# Side-chain swaps in a minibinder against a halobacterial luciferase domain-containing protein

The surface covered by the binder, on a luciferase domain-containing protein from Halobacteria, combined histidine-rich strands, a loop bearing leucine and tyrosine, and helices carrying basic side chains.

Target sequence: MTTAIETTVAAWPGVAVDDHRFGGREFTLAGREFGHLHGSRQADIPFPKRVRDVVVAAGLTSKHHLYPDSGWVTKYLERGDDETAVDLLRLNYLYQVAALQRRETVDEAIVAIDVAAELDAMALPDGLRELFPLDSSTGSGSGAAAEG

The binder had 64 residues and met this surface with two helices and their connecting loop.

Starting binder: QYSEEEQEYFAYELISIYRNMSQNIREGFDDGEYTEADLNKAIEIAKEYLSEEIFEEFLKAISQ

Predicted complex (target, then binder):
């Protein structure tokens, strides 16, 4: 199961996978961690605080086990809910993609991602999509006039 | 009350959290949701859970 999570996440554009101390695996995008695994026991995921509040309130995960007032969450894997762990990792990955796109990154793999469309394809808790740093038209260029 | 191995694990995770928050503040990644108070809280948690020796190592690691 941890292998399936790592295999899925590692295939996402721009993702690097590195060793995380204590037998873990760490996922980064443009040198910035968006989550790590501690074996098959848990995933720790560094969300922005407001995103953390929504996903915890929706019952998808728990506040971080050492620093609960941070934006980090701990998703325990002992119940076999790996799909939820992948979804949480993807949410933070997409948040970081959107944030990088605002900063005029030149990474071709990142520029090509339509974050709004990716989020629309996910079953998101209410109020989550609006926390992302994007305009619904940002992925195709700001200010481009729609014909109608 | 925590074993040395547990404290080394806690220290590593708190260093990671501190560095992530520090990067967010420096780069404006999260629109300012993290502040210096959040960094100080990580230090307070580390001081509460770590021996003085491991806490000194924590402080050295985050002072970069």
């Amino acid at each position: 199961m941890t292998t399936a999570i790592e295999t899925t996440v590692a295939a996402w554009p721009g993702v690097a996978v590195d060793d995380h101390r204590f037998g873990g695996r760490e996922f980064t995008l443009a040198g910035r961690e968006f989550g790590h695994l501690h074996g098959s026991r848990q995933a720790d995921i560094p969300f922005p605080k407001r995103v953390r509040d929504v996903v915890v309130a929706a019952g998808l995960t728990s506040k971080h086990h050492l620093y609960p007032d941070s934006g980090w969450v701990t998703k325990y894997l002992e119940r076999g809910d790996d799909e939820t762990a992948v979804d949480l990792l993807r949410l933070n990955y997409l948040y970081q993609v959107a944030a990088l796109q605002r900063r005029e990154t030149v990474d071709e793999a990142i520029v090509a991602i339509d974050v709004a469309a990716e989020l629309d394809a996910m079953a998101l808790p209410d109020g989550l999509r609006e926390l992302f740093p994007l305009d619904s038209s940002t992925g195709s260029g700001s200010g481009a006039a729609a014909e109608g | 009350q925590y074993s040395e191995e547990e404290q080394e694990y806690f220290a590593y995770e708190l260093i990671s959290i501190y560095r992530n928050m520090s990067q967010n503040i420096r780069e404006g990644f999260d629109d300012g949701e993290y502040t210096e108070a959040d960094l100080n809280k990580a230090i307070e948690i580390a001081k509460e859970y770590l021996s003085e020796e491991i806490f000194e190592e924590f402080l050295k690691a985050i002072s970069q």

All structures and binding outcomes here came from computation, and none was measured. A script chose the swaps, and each design was compared with the running best, initially the starting binder.

## M21->S and F29->E

Binder M21, in the first helix, rested on target Y67, while loop residue F29 lay against target R32, Y95, Q96 and A99. With both swapped, the modelled interaction got much weaker. Serine lost Y67, and glutamate kept only A99 while forming a salt bridge to target R102. The new charge pair probably could not repay the lost nonpolar contact.

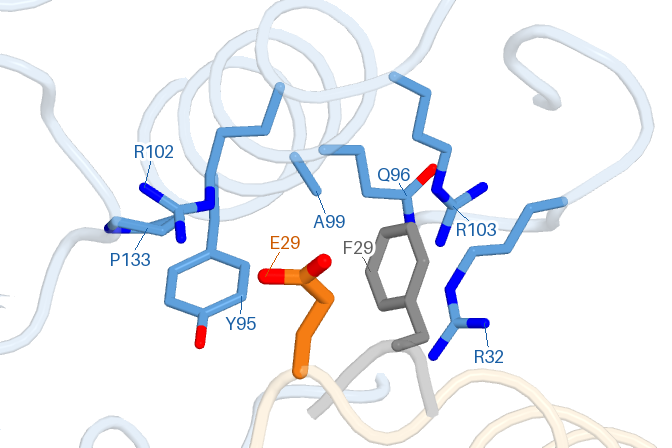
Close-up of F29->E with target R32, Y95, A99 and R102, showing the old side chain in gray, the new in orange and target residues in blue. In every panel, a dashed line is a polar contact in that particular model; only those that persist from model to model count as bonds in the text.

## Q23->K, F29->M and Y34->A

Binder Q23 grazed target R32, F29 occupied its patch around target A99, and loop residue Y34 touched target K49 and hydrogen-bonded to the target backbone. Predicted binding was reduced. Lysine bonded to the backbone of target G31, methionine reached target R32, A99, L100 and R103, and alanine lost contact. No one swap could be blamed.

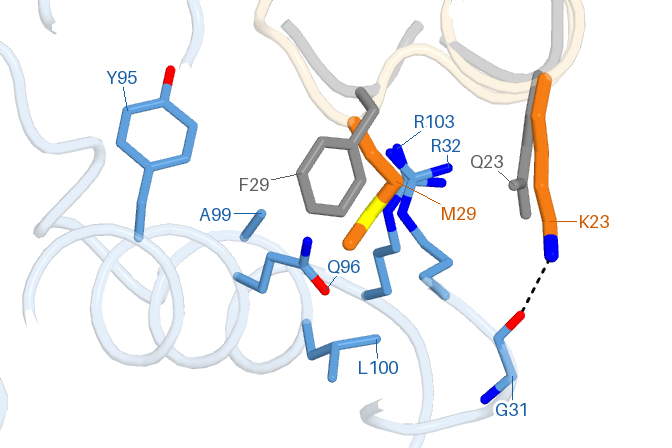
Close-up of F29->M and Q23->K with target G31, R32, A99 and L100.

## E33->D and D38->S

Binder E33, in the loop, formed a salt bridge with target R50. D38, in the second helix, formed another with target K49 and a backbone hydrogen bond to target Y67. This design outperformed in silico and became the running best. Both bridges vanished, but D33 lay against target K49 with hydrogen bonds involving the backbone, and S38 kept the Y67 bond. Close fit may have mattered more than exposed charge pairs.

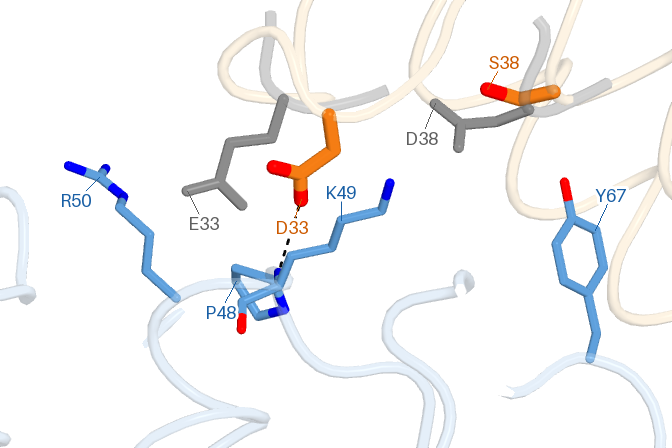
Close-up of E33->D and D38->S with target K49, R50 and Y67.

## M21->I and Q23->L

Binder M21 leaned on target Y67, and Q23 now bonded to the backbone of target G31. Computed binding went down sharply. Isoleucine only brushed Y67, and leucine touched target R32 but had no polar group for the G31 bond. Either loss could have contributed.

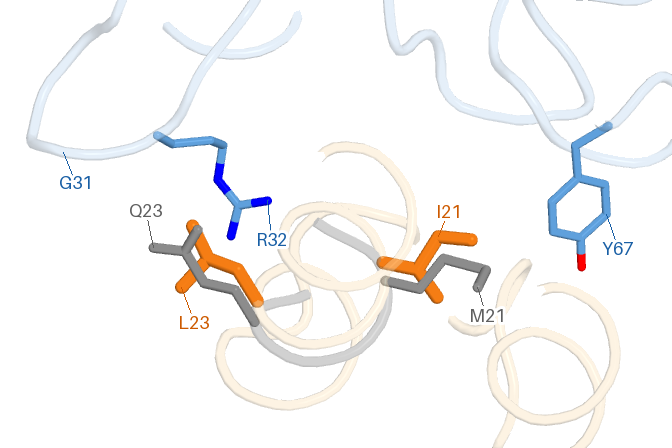
Close-up of Q23->L and M21->I with target G31, R32 and Y67.

## E8->V, N20->V and Y34->Q

Binder E8 touched target F22, N20 touched target W72, and Y34 met target K49, S70 and G71. Predicted binding was essentially unchanged, and the running best stayed. V8 kept F22, V20 added target E33 and P46, and Q34 merely grazed S70. Gains and losses may have cancelled, or all been minor.

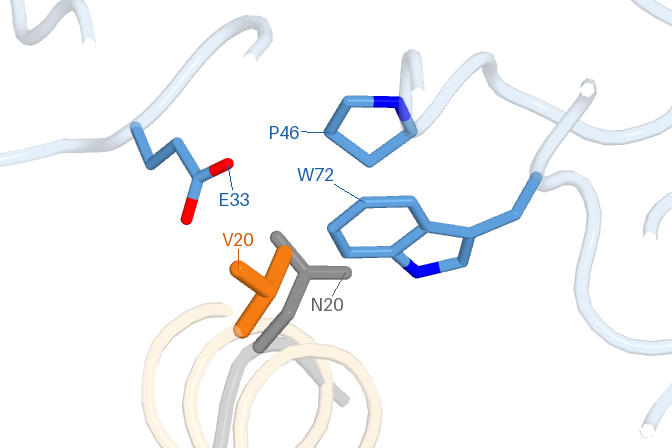
Close-up of N20->V with target E33, P46 and W72.

## S16->D, E27->D and Y34->R

Binder S16 skimmed target H20 and W72, E27 paired with target R32 and bonded through its backbone to target R103, and Y34 sat beside target K49. The result was a poorer predicted binder. D16 gained bonds to target H20 and R21, but D27 lost R103, R34 held no contact, and binder D33 lost its hydrogen bonds to K49. A disturbed loop plausibly outweighed the gains.

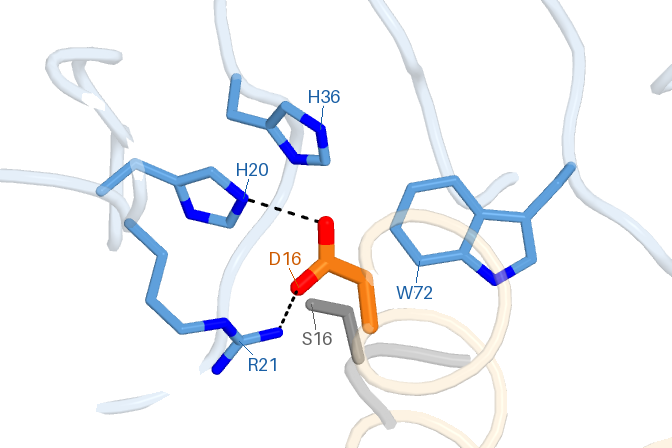
Close-up of S16->D with target H20, R21, H36 and W72.

## E13->Y and A42->W

Binder E13, in the first helix, hydrogen-bonded to target H38, despite the like charge of target D44 nearby. A42, in the second, touched target Y67. The design underperformed badly in silico. Tyrosine left H38 for target Y67, S70 and W72, while tryptophan stayed on Y67. Neighbouring binder residues lost target H64, H65 and L66, suggesting that the larger rings disrupted the fit.

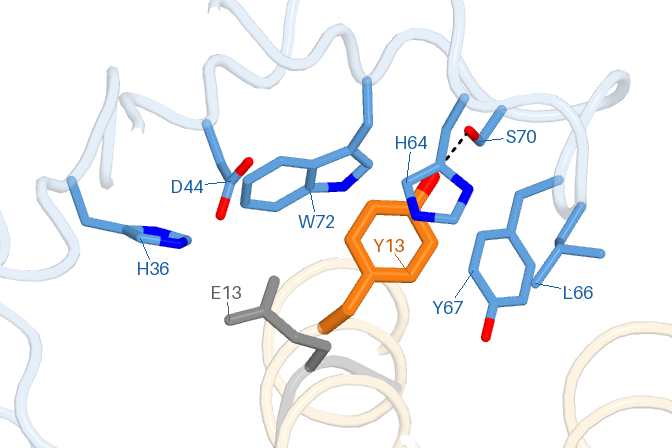
Close-up of E13->Y with target H36, D44, Y67, S70 and W72.

## S38->F

Binder S38 met target Y67 through a backbone hydrogen bond. With phenylalanine there, predicted binding was greatly reduced. The binder could no longer be placed reliably on the target, so new contacts could not be read. A large ring probably had no room so close to Y67.

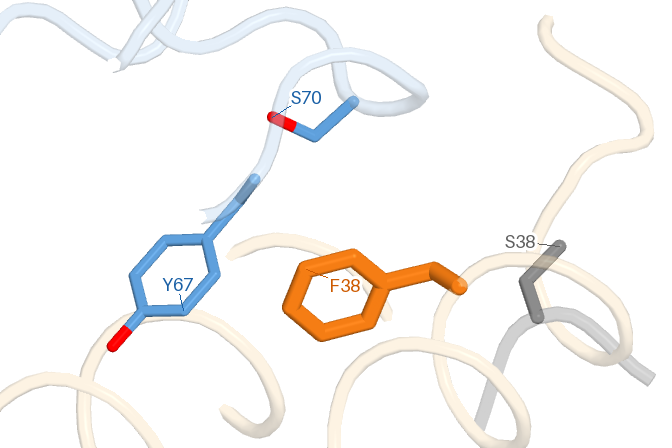
Close-up of S38->F with target Y67 and S70.

## F29->S

Binder F29 covered target R32, A99 and R103. The modelled interaction got weaker. Serine made no lasting contact, and binder D33 lost target K49, although D31 picked it up. The ring likely both buried nonpolar surface and positioned the loop.

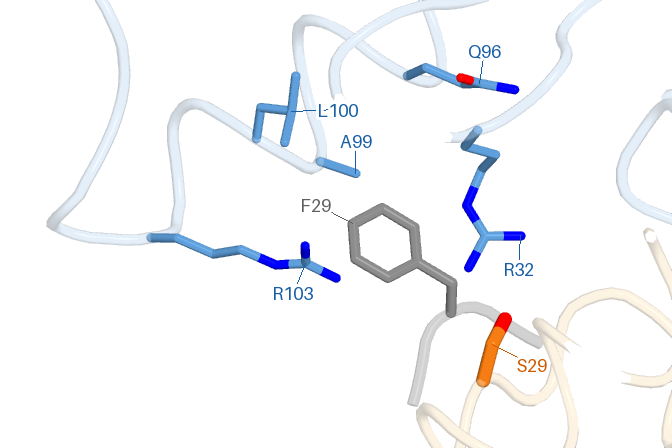
Close-up of F29->S with target R32, A99, L100 and R103.

## Y12->I, L14->K and Y49->K

Binder Y12 lay on target H20 and F22, hydrogen-bonding to the former, while L14 and Y49 touched target L66 from different helices. Computed binding fell steeply. Isoleucine kept F22 but lost H20, and neither lysine touched L66. Charged side chains presumably made poor cover for that leucine, though the swaps were not separated.

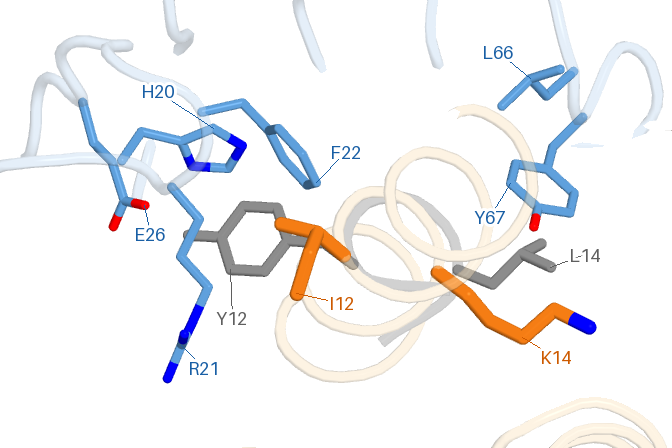
Close-up of Y12->I and L14->K with target H20, F22, L66 and Y67.

## I25->R

Binder I25, late in the first helix, had no persistent contact with the target. Predicted binding was improved, and the swap was carried forward. Arginine made no lasting contact either, but binder G28 gained a backbone bond to target R103 and D31 reached target Y95. The benefit was probably indirect, perhaps through loop shape.

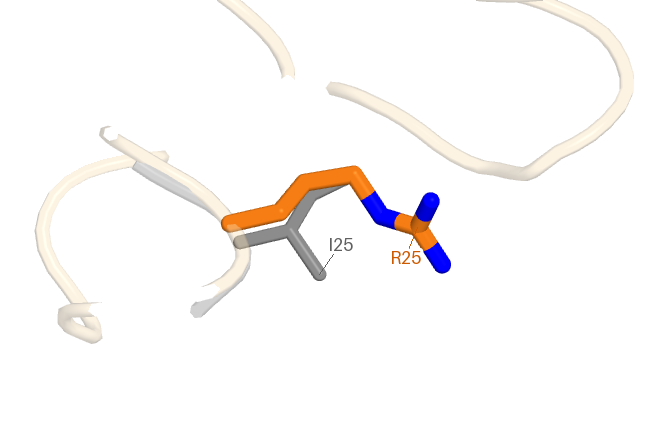
Close-up of I25->R, with no target residue near enough to be drawn.

## I15->T, R19->K and Y34->E

Binder I15 and R19 stood clear of the target, whereas Y34 touched target K49 and S70 and bonded to the G71 backbone. This was a better predicted binder, and all three swaps entered the running best. None of the new side chains held a contact, although binder Y9 gained a hydrogen bond to target H65. The contacts left the improvement largely unexplained, but tyrosine was evidently dispensable at position 34.

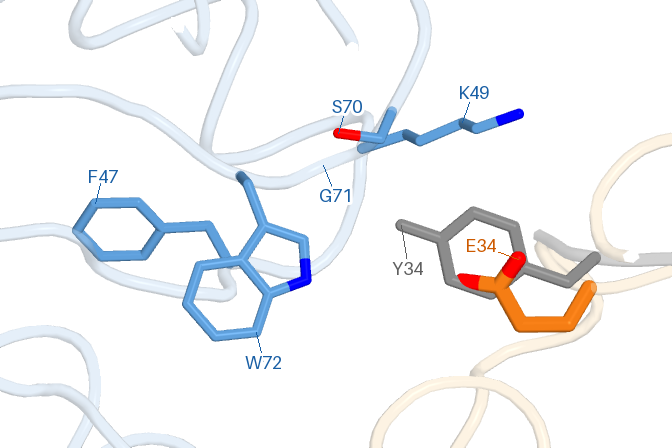
Close-up of Y34->E with target K49, S70 and G71.

## E8->K

Binder E8 brushed target R21 and F22. Computed binding stayed about level, and the swap was not kept. Lysine still skimmed F22, and binder Y9 lost a bond to target Q42. This peripheral position seemed indifferent to charge reversal.

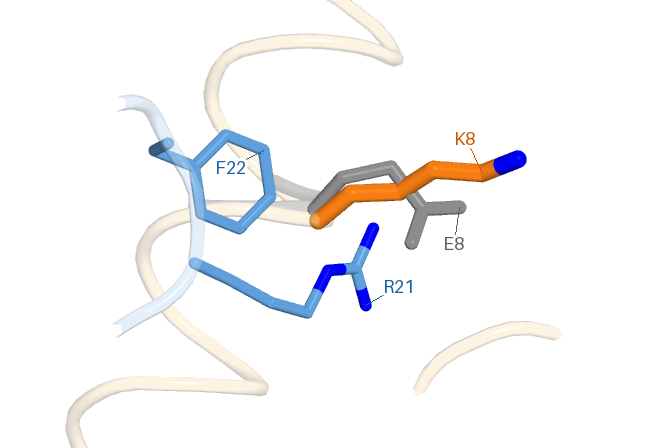
Close-up of E8->K with target R21 and F22.

## Y12->W, M21->Y and K41->W

Binder Y12 spanned target H20, R21 and F22, bonding to the R21 backbone, while M21 and K41 touched target Y67. The modelled interaction became far weaker. W12 moved toward target H36 and H38, Y21 added target W72, and W41 added target L66. The whole binder shifted, and its Y9 and E13 traded hydrogen-bond partners, suggesting too much bulk for the original fit.

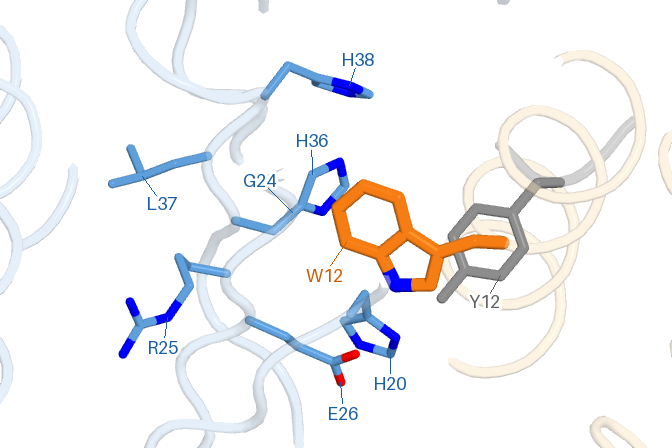
Close-up of Y12->W with target H20, G24, H36 and H38.

## M21->V

Binder M21 rested on target Y67. This lone swap sent computed binding far down. Valine lost Y67, and the binder loop lost target Y95 and L100. Methionine's long, flexible chain seemed to fit the ring in a way that valine, and perhaps the earlier serine, isoleucine and tyrosine, could not.

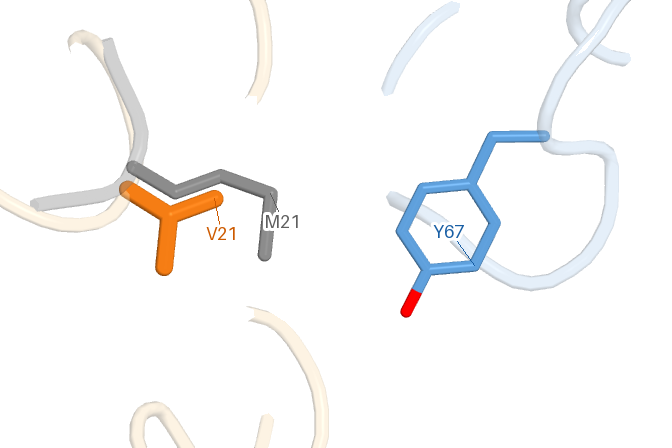
Close-up of M21->V with target Y67.

## Y12->P and I45->G

Binder Y12 covered target H20, R21 and F22, and I45, in the second helix, touched target L66 and Y67. In silico, the design underperformed by a wide margin. No dependable placement of the binder emerged. Proline and glycine both tend to destabilize helices, so the fold may have suffered along with the contacts.

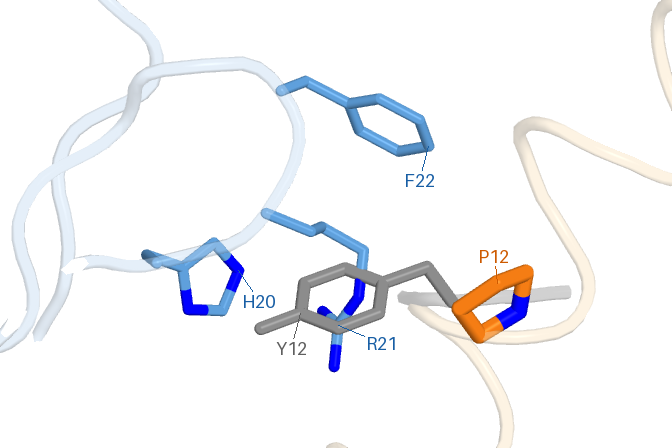
Close-up of Y12->P with target H20, R21 and F22.

## F10->V, S38->V and K41->E

Binder F10 touched target L66, while S38 and K41 met target Y67. Predicted binding was heavily reduced. Those contacts survived, but E41 placed a negative charge near target D69. Repulsion was a plausible cause, as were thinner cover of L66 and a branched side chain at position 38.

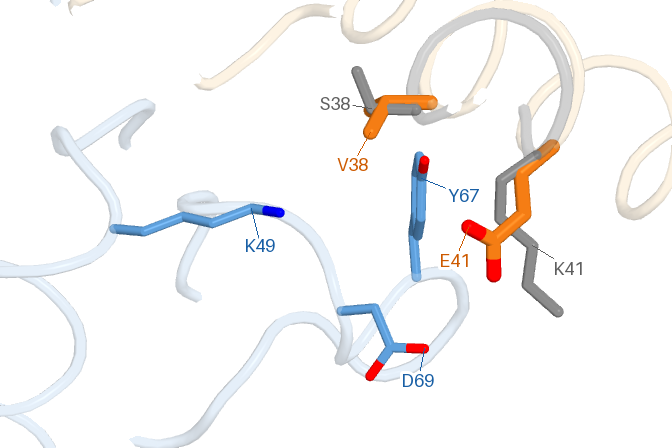
Close-up of K41->E and S38->V with target K49, Y67 and D69.

## E8->M, Y12->L and Y49->D

Binder E8 grazed target R21 and F22, Y12 lay across target H20 to F22, and Y49 touched target L66. The outcome was a much poorer predicted binder. Methionine and aspartate held no contacts, leucine lost H20 and the R21 backbone bond, and binder Y9 lost its bonds to target Q42 and H65. Removing the tyrosines likely mattered most, since position 8 had tolerated other swaps.

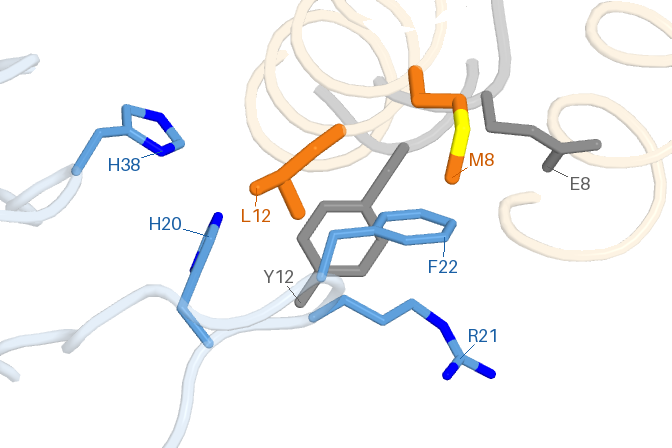
Close-up of Y12->L and E8->M with target H20, R21, F22 and H38.

## The final design

The overall best carried I15->T, R19->K, I25->R, E33->D, Y34->E and D38->S. It was a far better predicted binder than the start, with a confidently modelled interface.

Final binder: QYSEEEQEYFAYELTSIYKNMSQNRREGFDDGDETEASLNKAIEIAKEYLSEEIFEEFLKAISQ

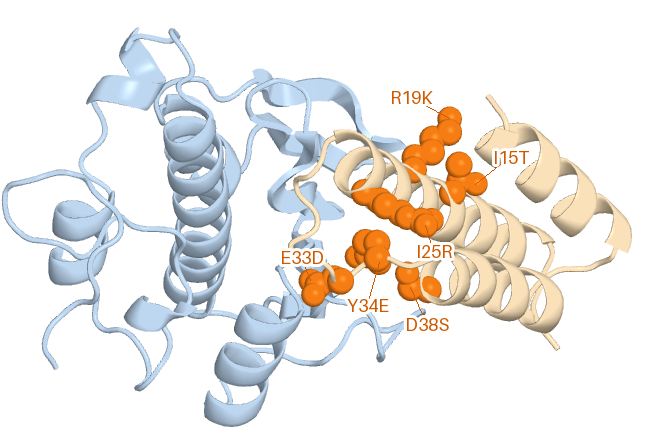
The final complex, with the target in pale blue, the binder in pale orange and side chains that differ from the start as orange spheres.

## What this target wanted from a binder

The predictions favored nonpolar cover for target L66 and Y67, supplied by binder F10, L14, I17, M21, I45 and Y49. Single swaps supported methionine at binder position 21, phenylalanine at 29 against the patch around target A99, and serine over a bulky ring at 38. Binder Y9, Y12 and E13 offered rings and hydrogen bonds to target F22 and the histidines, though Y12 and E13 were changed only alongside other residues and Y9 never was. In the loop, the predictions favored aspartate at 33, introduced together with S38, and just before it arginine at 25, which held no target contact.

The computed outcomes argued against shortening binder M21 or F29 and, less directly, against crowding target Y67, placing charges beside target L66, bringing an acid near target D69, or putting proline or glycine in the binder's helices.